The target is a bacterial muconolactone isomerase domain-containing protein.

Target sequence: MTDQSPASAGRASAFPPVPTTKVLAIARLLAPLTPEQRKTILSEEVPDTVRLFLAGKIDQWWSQQNGNGPVFLMNVTSVAEALALLSALPLGQNGLMEFDFLELGPLRPLHLLLSQGWAKEG

Starting binder sequence: SKEELLDELYELIEEGTEESLDEAADILFDYLFGGVDEPIEFTAEELENLVDAYEEKREKRKNQ

Here is the predicted structure of the unmutated complex.
Amino acid sequence: MTDQSPASAGRASAFPPVPTTKVLAIARLLAPLTPEQRKTILSEEVPDTVRLFLAGKIDQWWSQQNGNGPVFLMNVTSVAEALALLSALPLGQNGLMEFDFLELGPLRPLHLLLSQGWAKEG
Amino acid sequence: SKEELLDELYELIEEGTEESLDEAADILFDYLFGGVDEPIEFTAEELENLVDAYEEKREKRKNQ
């Protein structure tokens, strides 16, 4: 058995990696906004966020029940791009909102169908 | 309804005071990102028109 330098891949990772085609950003508002913060920050936050949507950077958005902040499905291919766009928004600039990110791509079972013929695994 | 919400937002934007613009942004924030009971689906055109109108009035207030 010959040891190769890039031998870290397991069986699941023997298939081509799924490309990142979207990034899910899960916001956490670090504290409830005060009335003054709502007045001063949302006046810029709302149009700036809508502009990201109109530019195609935000594909879909949701609220979270119980008020942890929005969830954005972003049309970007890296966490770095998502973070740069969202941290430029007023809530991020003011240190009031943080994000968790998930890189997303085509479903991995679809890759399995194309490369392994999973239907024969009965 | 969406028509009633759009009418309210445009009335606030056209009023153009600091308070009315703040209220418009607050309402739109709640419908886009907040947990409202009756979600509203805006088209891209509707959002563009709203934000264009809002920012035009906001820019005028900054110049006062």

All structures here are computed, so every effect on binding is a prediction rather than a measurement.

Do L28→F and Y54→A make this binder stickier? The binder's L28 rests against target V46, while its Y54 lies on target S43 and P47 and hydrogen-bonds to the S43 backbone.

Prediction: No, far less sticky. The variant has no reliable pose. Alanine cannot replace tyrosine's ring or hydroxyl, and phenylalanine may crowd position 28. The starting design remains the baseline.

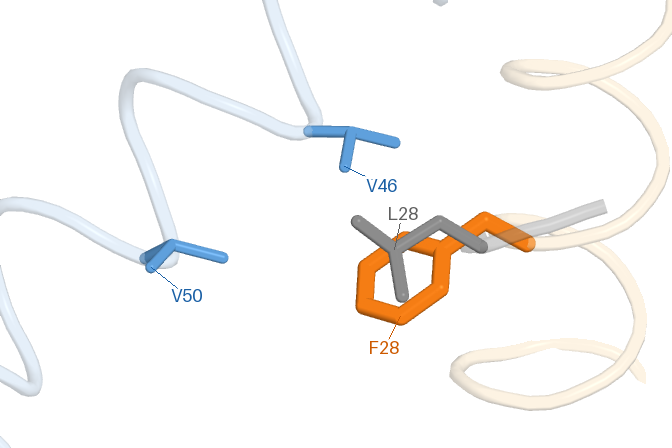
L28→F beside target V46 and V50, with the old side chain gray, the new one orange and target residues blue. In every panel, a dashed line is a polar contact in that particular model; the discussion ignores those that don't recur across predictions.

Would D26→A, F29→I, L32→K and R58→Y give the target a stronger partner? Binder D26 forms a salt bridge with target R38, F29 covers L42 and V46, L32 meets W61, and R58 touches E44 and hydrogen-bonds to the S43 backbone.

Prediction: No, a much weaker one. No convincing placement emerges. Removing a charge pair and putting lysine against a hydrophobic surface are both plausible costs.

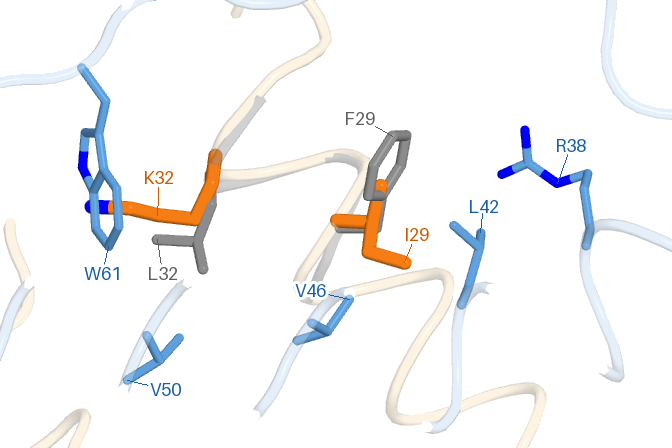
F29→I and L32→K, laid onto the earlier pose, near target R38, L42, V46, V50 and W61.

Is a variant with S1→G, D22→I, F33→K and Y54→H going to bind worse? Binder S1 has no steady contact, D22 touches target K39, F33 nestles among T49, W61, P70 and F72, and Y54 holds S43 and P47.

Prediction: Yes, worse. The pose is uncertain, but lysine seems a poor replacement for a ring in that largely nonpolar pocket.

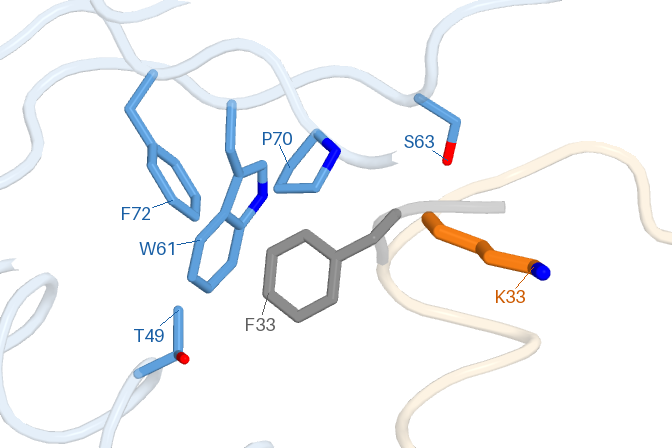
F33→K among target T49, W61, S63, P70 and F72.

Do L32→Y and E48→Y make the binder stickier? Its L32 leans on target W61, and its E48 on target L54.

Prediction: No, less sticky. Without a trustworthy pose, we can only guess that one of the bulky rings fits badly.

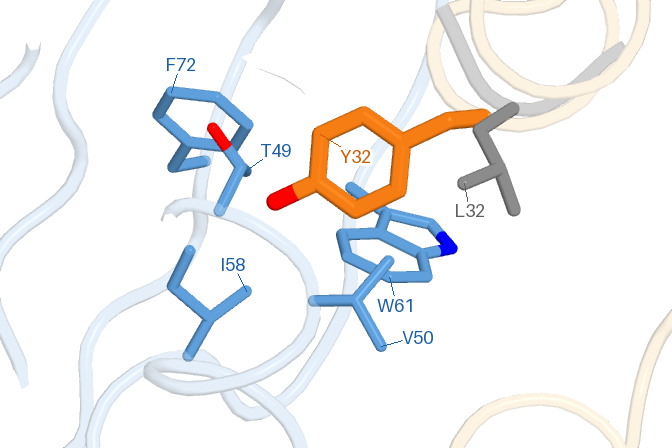
L32→Y, laid onto the earlier pose, near target T49, V50, I58, W61 and F72.

Does the target gain a stronger partner from A25→P, F33→Y, K60→A and R61→L? In the binder's second helix, A25 touches target L42 and F33 fills the pocket by T49. K60 and R61, in the third helix, have no lasting contact.

Prediction: Yes, a stronger partner. P25 spreads across target L42, S43 and V46. Y33 gives up W61 but keeps T49, P70 and F72, adding a hydrogen bond to T49. Binder E55 also leaves target P47 and the like-charged D48. Broader packing and a satisfied hydroxyl probably help, though no substitution is tested alone. All four enter the baseline.

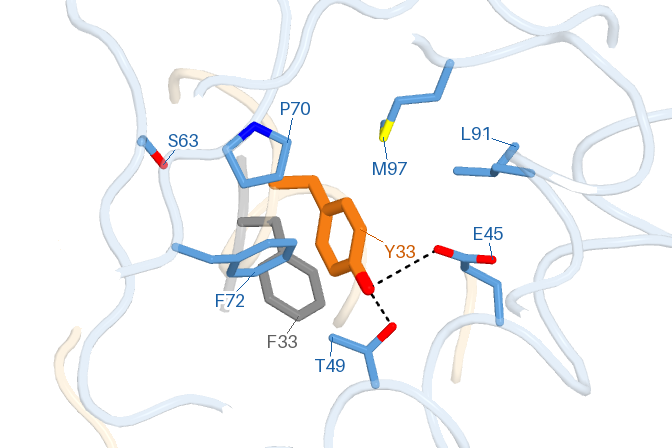
F33→Y among target E45, T49, S63, P70, F72, L91 and M97.

Will D22→E, L28→W, Y33→W and V51→W make it bind worse? Binder D22 touches target K39, L28 meets V46, Y33 bonds to T49, and V51 sits on P47, V50 and R51.

Prediction: Yes, much worse. E22 keeps K39, W28 extends to V50 and W61, and W51 moves to V46 and V50. W33 abandons T49 for N68, G69, P70, L91 and M97. Binder F29, L32 and G34 lose existing contacts, suggesting that the tryptophans displace a good fit.

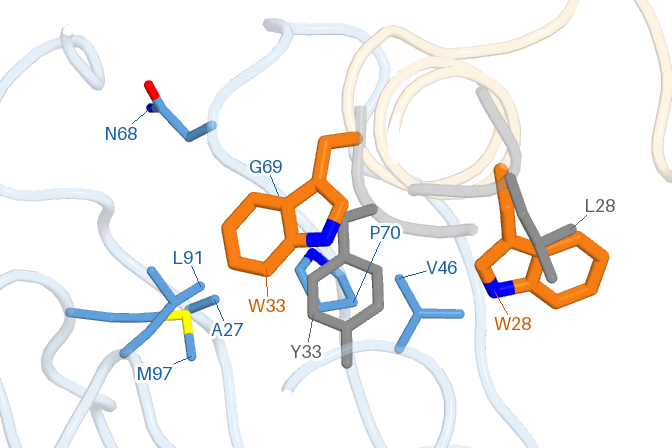
Y33→W and L28→W near target A27, V46, N68, G69, P70, L91 and M97.

Is the binder stickier with Y33→L and E48→D? Its Y33 contacts target T49, P70 and F72, and its E48 touches L54.

Prediction: No, less sticky. D48 keeps L54 and gains a salt bridge with target R51. L33 bonds to S63 through its backbone but packs only against P70, so an underfilled pocket may outweigh the new charge pair.

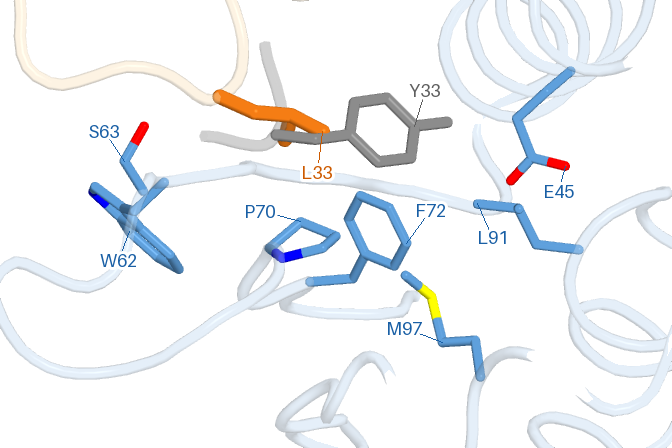
Y33→L among target E45, W62, S63, P70, F72, L91 and M97.

Would pairing Y33→L with E55→V make a stronger partner? Binder Y33 hydrogen-bonds to target T49, and E55 forms a salt bridge with target R51.

Prediction: No, a far weaker one. The pose is unresolved. Both leucine variants lack the tyrosine, but this one also removes an acid facing R51, which may explain its steeper fall.

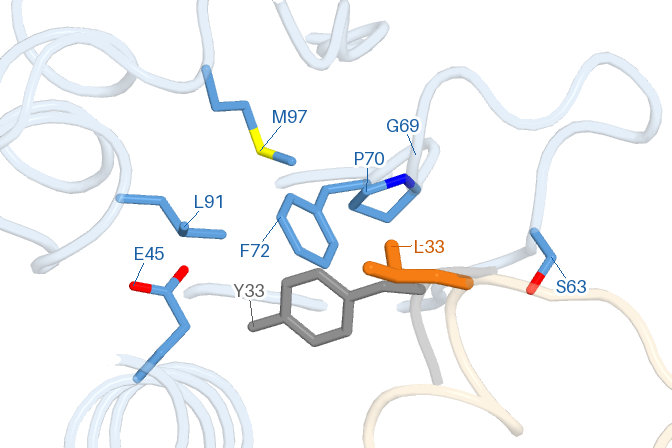
Y33→L near target E45, S63, G69, P70, F72, L91 and M97.

Is the E55→I and R58→I variant going to bind worse? Binder E55 pairs with target R51, while R58 now only grazes S43.

Prediction: Yes, far worse. The binder finds no dependable position. Since R58 contributes little contact, the missing acid is the likelier cause.

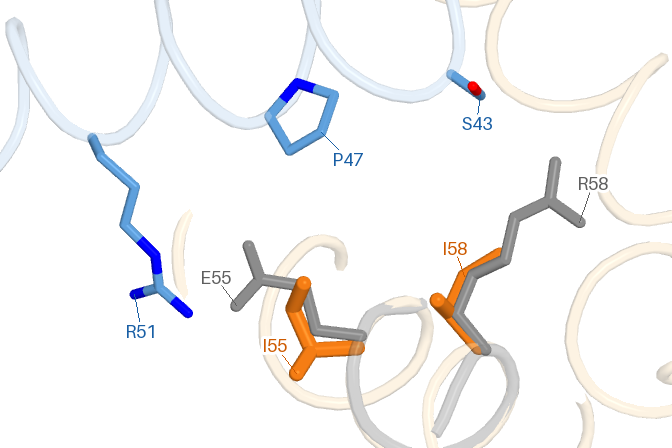
E55→I and R58→I, laid onto the earlier pose, near target S43, P47 and R51.

Do L32→Q and E55→G add stickiness? Binder L32 lies against target W61, and E55 offsets the charge of R51.

Prediction: No, the variant is much less sticky. Q32 leaves W61, bonding to S63 through its backbone, and G55 makes no steady contact. Binder Y33 loses its bond to T49 and D52 its salt bridge with R51. Glycine may also loosen the third helix.

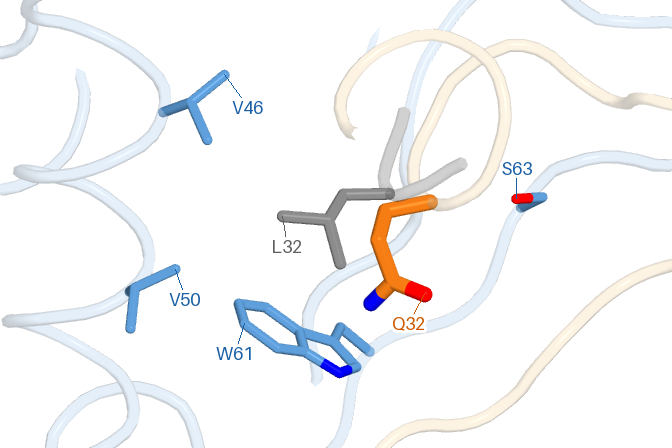
L32→Q near target V46, V50, W61 and S63.

Could P25→T, L28→I, E48→L and E55→R offer a stronger partner? Binder P25 spans target L42, S43 and V46, L28 meets V46, E48 touches L54, and E55 pairs with R51.

Prediction: No, a much weaker one. The binder shifts, putting T25 on R38 and L42, I28 on L42 and L48 on V50. R55 bonds to the S43 backbone but sits near the positive R51. New salt bridges from binder E18 and D22 to K39 apparently cannot repay that repulsion and the lost packing on V46 and W61.

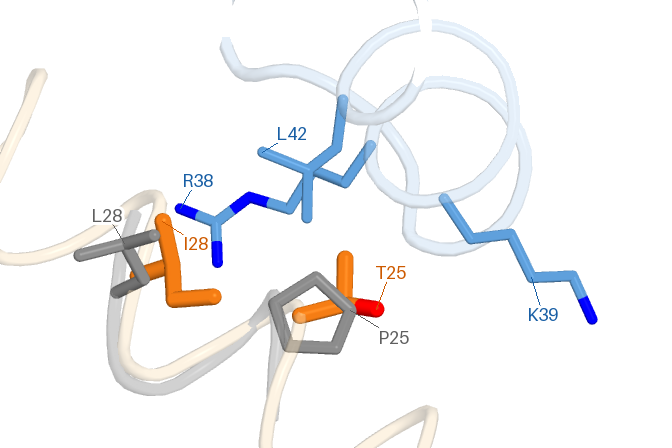
P25→T and L28→I near target R38, K39 and L42, with the old binder laid onto the new pose.

Are G35→F and E48→K going to weaken binding? G35, in the binder's loop, has no steady contact, and E48 rests on target L54.

Prediction: No, binding is far better. F35 reaches target L29, N68 and G69, while K48 keeps L54. Binder Y33 gains M97 and A44 gains F53, although G34 loses its backbone bond to S63. A ring covering unused surface is the likeliest explanation, but the lysine may contribute. Both substitutions join the baseline.

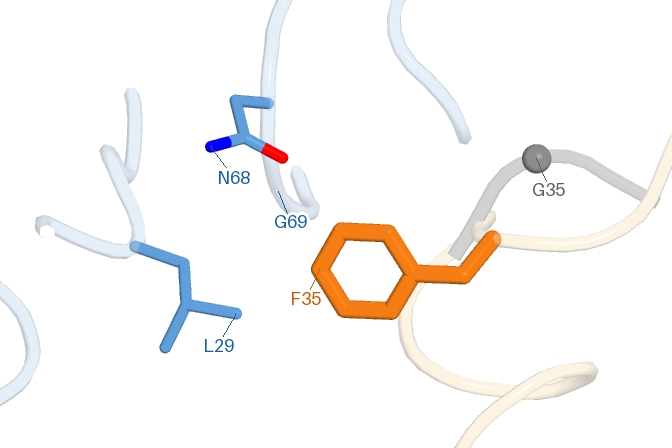
G35→F against target L29, N68 and G69.

Do Y33→K and K48→E make this baseline stickier? Binder Y33 now hydrogen-bonds to target E45 and T49 and packs against P70 and M97, while K48 touches L54.

Prediction: No, less sticky. K33 forms a salt bridge with E45, keeps T49 and P70, and trades M97 for F72. E48 still touches L54. The contacts look reasonable, but burying a charge in place of a ring may be costly, and reversing position 48 could matter too.

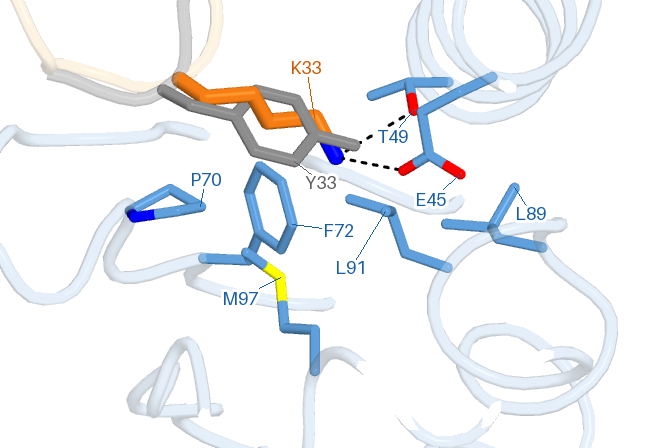
Y33→K among target E45, T49, P70, F72, L89, L91 and M97.

Would P25→A and D30→L give the target a stronger partner? Binder P25 covers target L42, S43 and V46, and D30 forms a salt bridge with R38.

Prediction: No, a weaker one. Both replacements merely brush those residues. Binder D26 also loses its backbone bond to R38, and F29 slips off V46, as though the second helix sits less snugly.

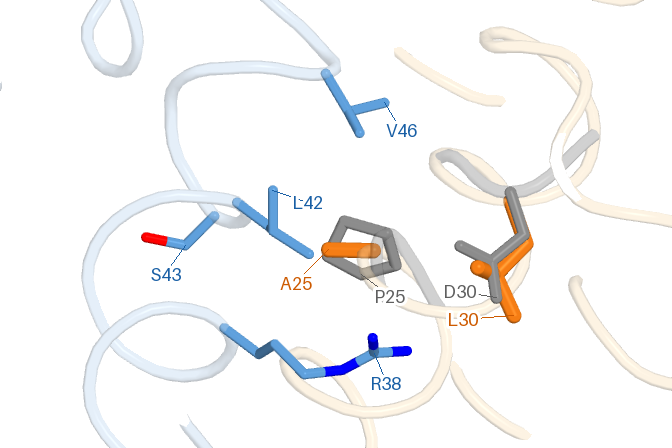
P25→A and D30→L near target R38, L42, S43 and V46.

Will the D26→G, D30→W, Y33→Q and Y54→N variant bind worse? Binder D26 and D30 both pair with target R38, Y33 bonds to E45 and T49, and Y54 lies on S43 and P47.

Prediction: Yes, much worse. No credible pose appears. With both acids and both tyrosines gone, the loss cannot be assigned to one position.

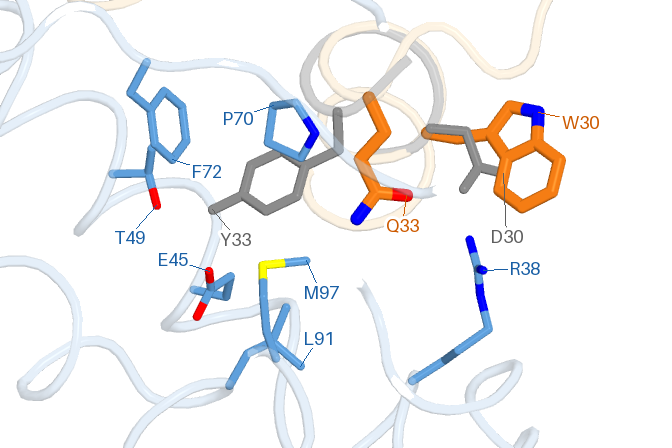
Y33→Q and D30→W, laid onto the earlier pose, near target R38, E45, T49, P70, F72, L91 and M97.

Do G34→L and Y54→A make the binder stickier? Its G34 skims target S63, while Y54 packs on S43 and P47 and bonds to the S43 backbone.

Prediction: No, far less sticky. A54 has no lasting contact. L34 makes a backbone bond to S63, binder Y33 gains L91, and F35 swaps N68 for Q65. Both variants carrying Y54→A fare very poorly, which points to the missing tyrosine, though loop flexibility may also suffer here.

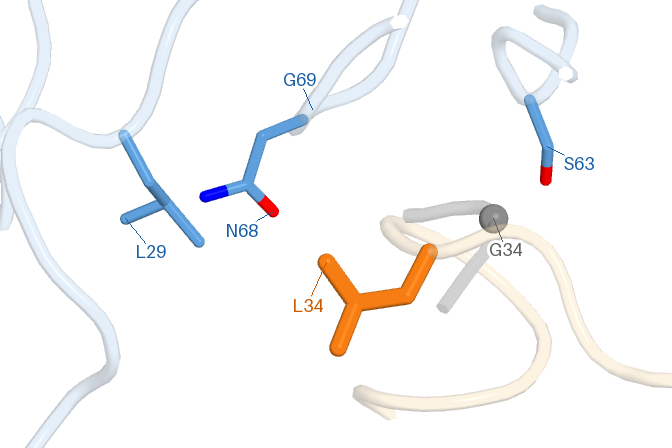
G34→L near target L29, S63, N68 and G69.

Do L32→F, K48→R, V51→L and E55→K yield a stronger partner? Binder L32 meets target W61, K48 touches L54, V51 sits on P47 and V50, and E55 pairs with R51.

Prediction: No, a far weaker one. F32 adds V50 and a backbone bond to S63, R48 keeps L54, and L51 adds R51. But K55 cannot form the salt bridge, and binder Y33 loses its bonds to E45 and T49, perhaps nudged by the larger side chains.

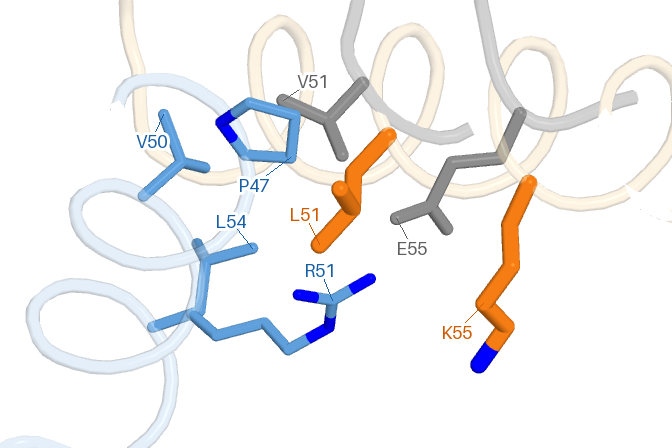
V51→L and E55→K near target P47, V50, R51 and L54.

The best design is therefore the baseline carrying A25→P, F33→Y, G35→F, E48→K, K60→A and R61→L. It is predicted to bind far better than the start, with a confidently modelled interface.

Final binder sequence: SKEELLDELYELIEEGTEESLDEAPDILFDYLYGFVDEPIEFTAEELKNLVDAYEEKREALKNQ

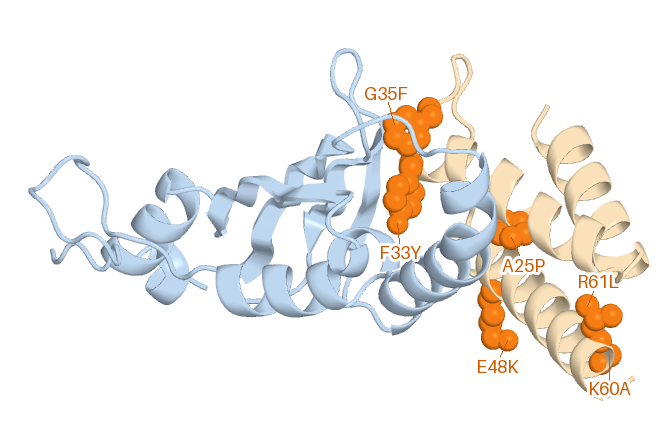
The whole final complex, with the target pale blue, the binder pale orange and side chains that differ from the start as orange spheres.

What does this target want from a binder? The predictions favor a close hydrophobic fit, with binder P25, L28 and F29 over target V46 and its neighbors, L32 on W61, and A44, L47 and V51 along the surface formed by P47, V50 and F53. They favor tyrosine at binder position 33 for bonding to E45 and T49, phenylalanine at 35 against L29, N68 and G69, and tyrosine at 54 on S43 and P47. Acids belong at binder positions 26 and 30, facing target R38, and at 55, facing R51. The case for lysine at 48 is less clear.

Because substitutions always come in groups, each preference is an inference. Still, the predictions argue against removing those acids, replacing either tyrosine, putting polar side chains at binder position 32, or enlarging the already packed residues at 28, 32 and 51.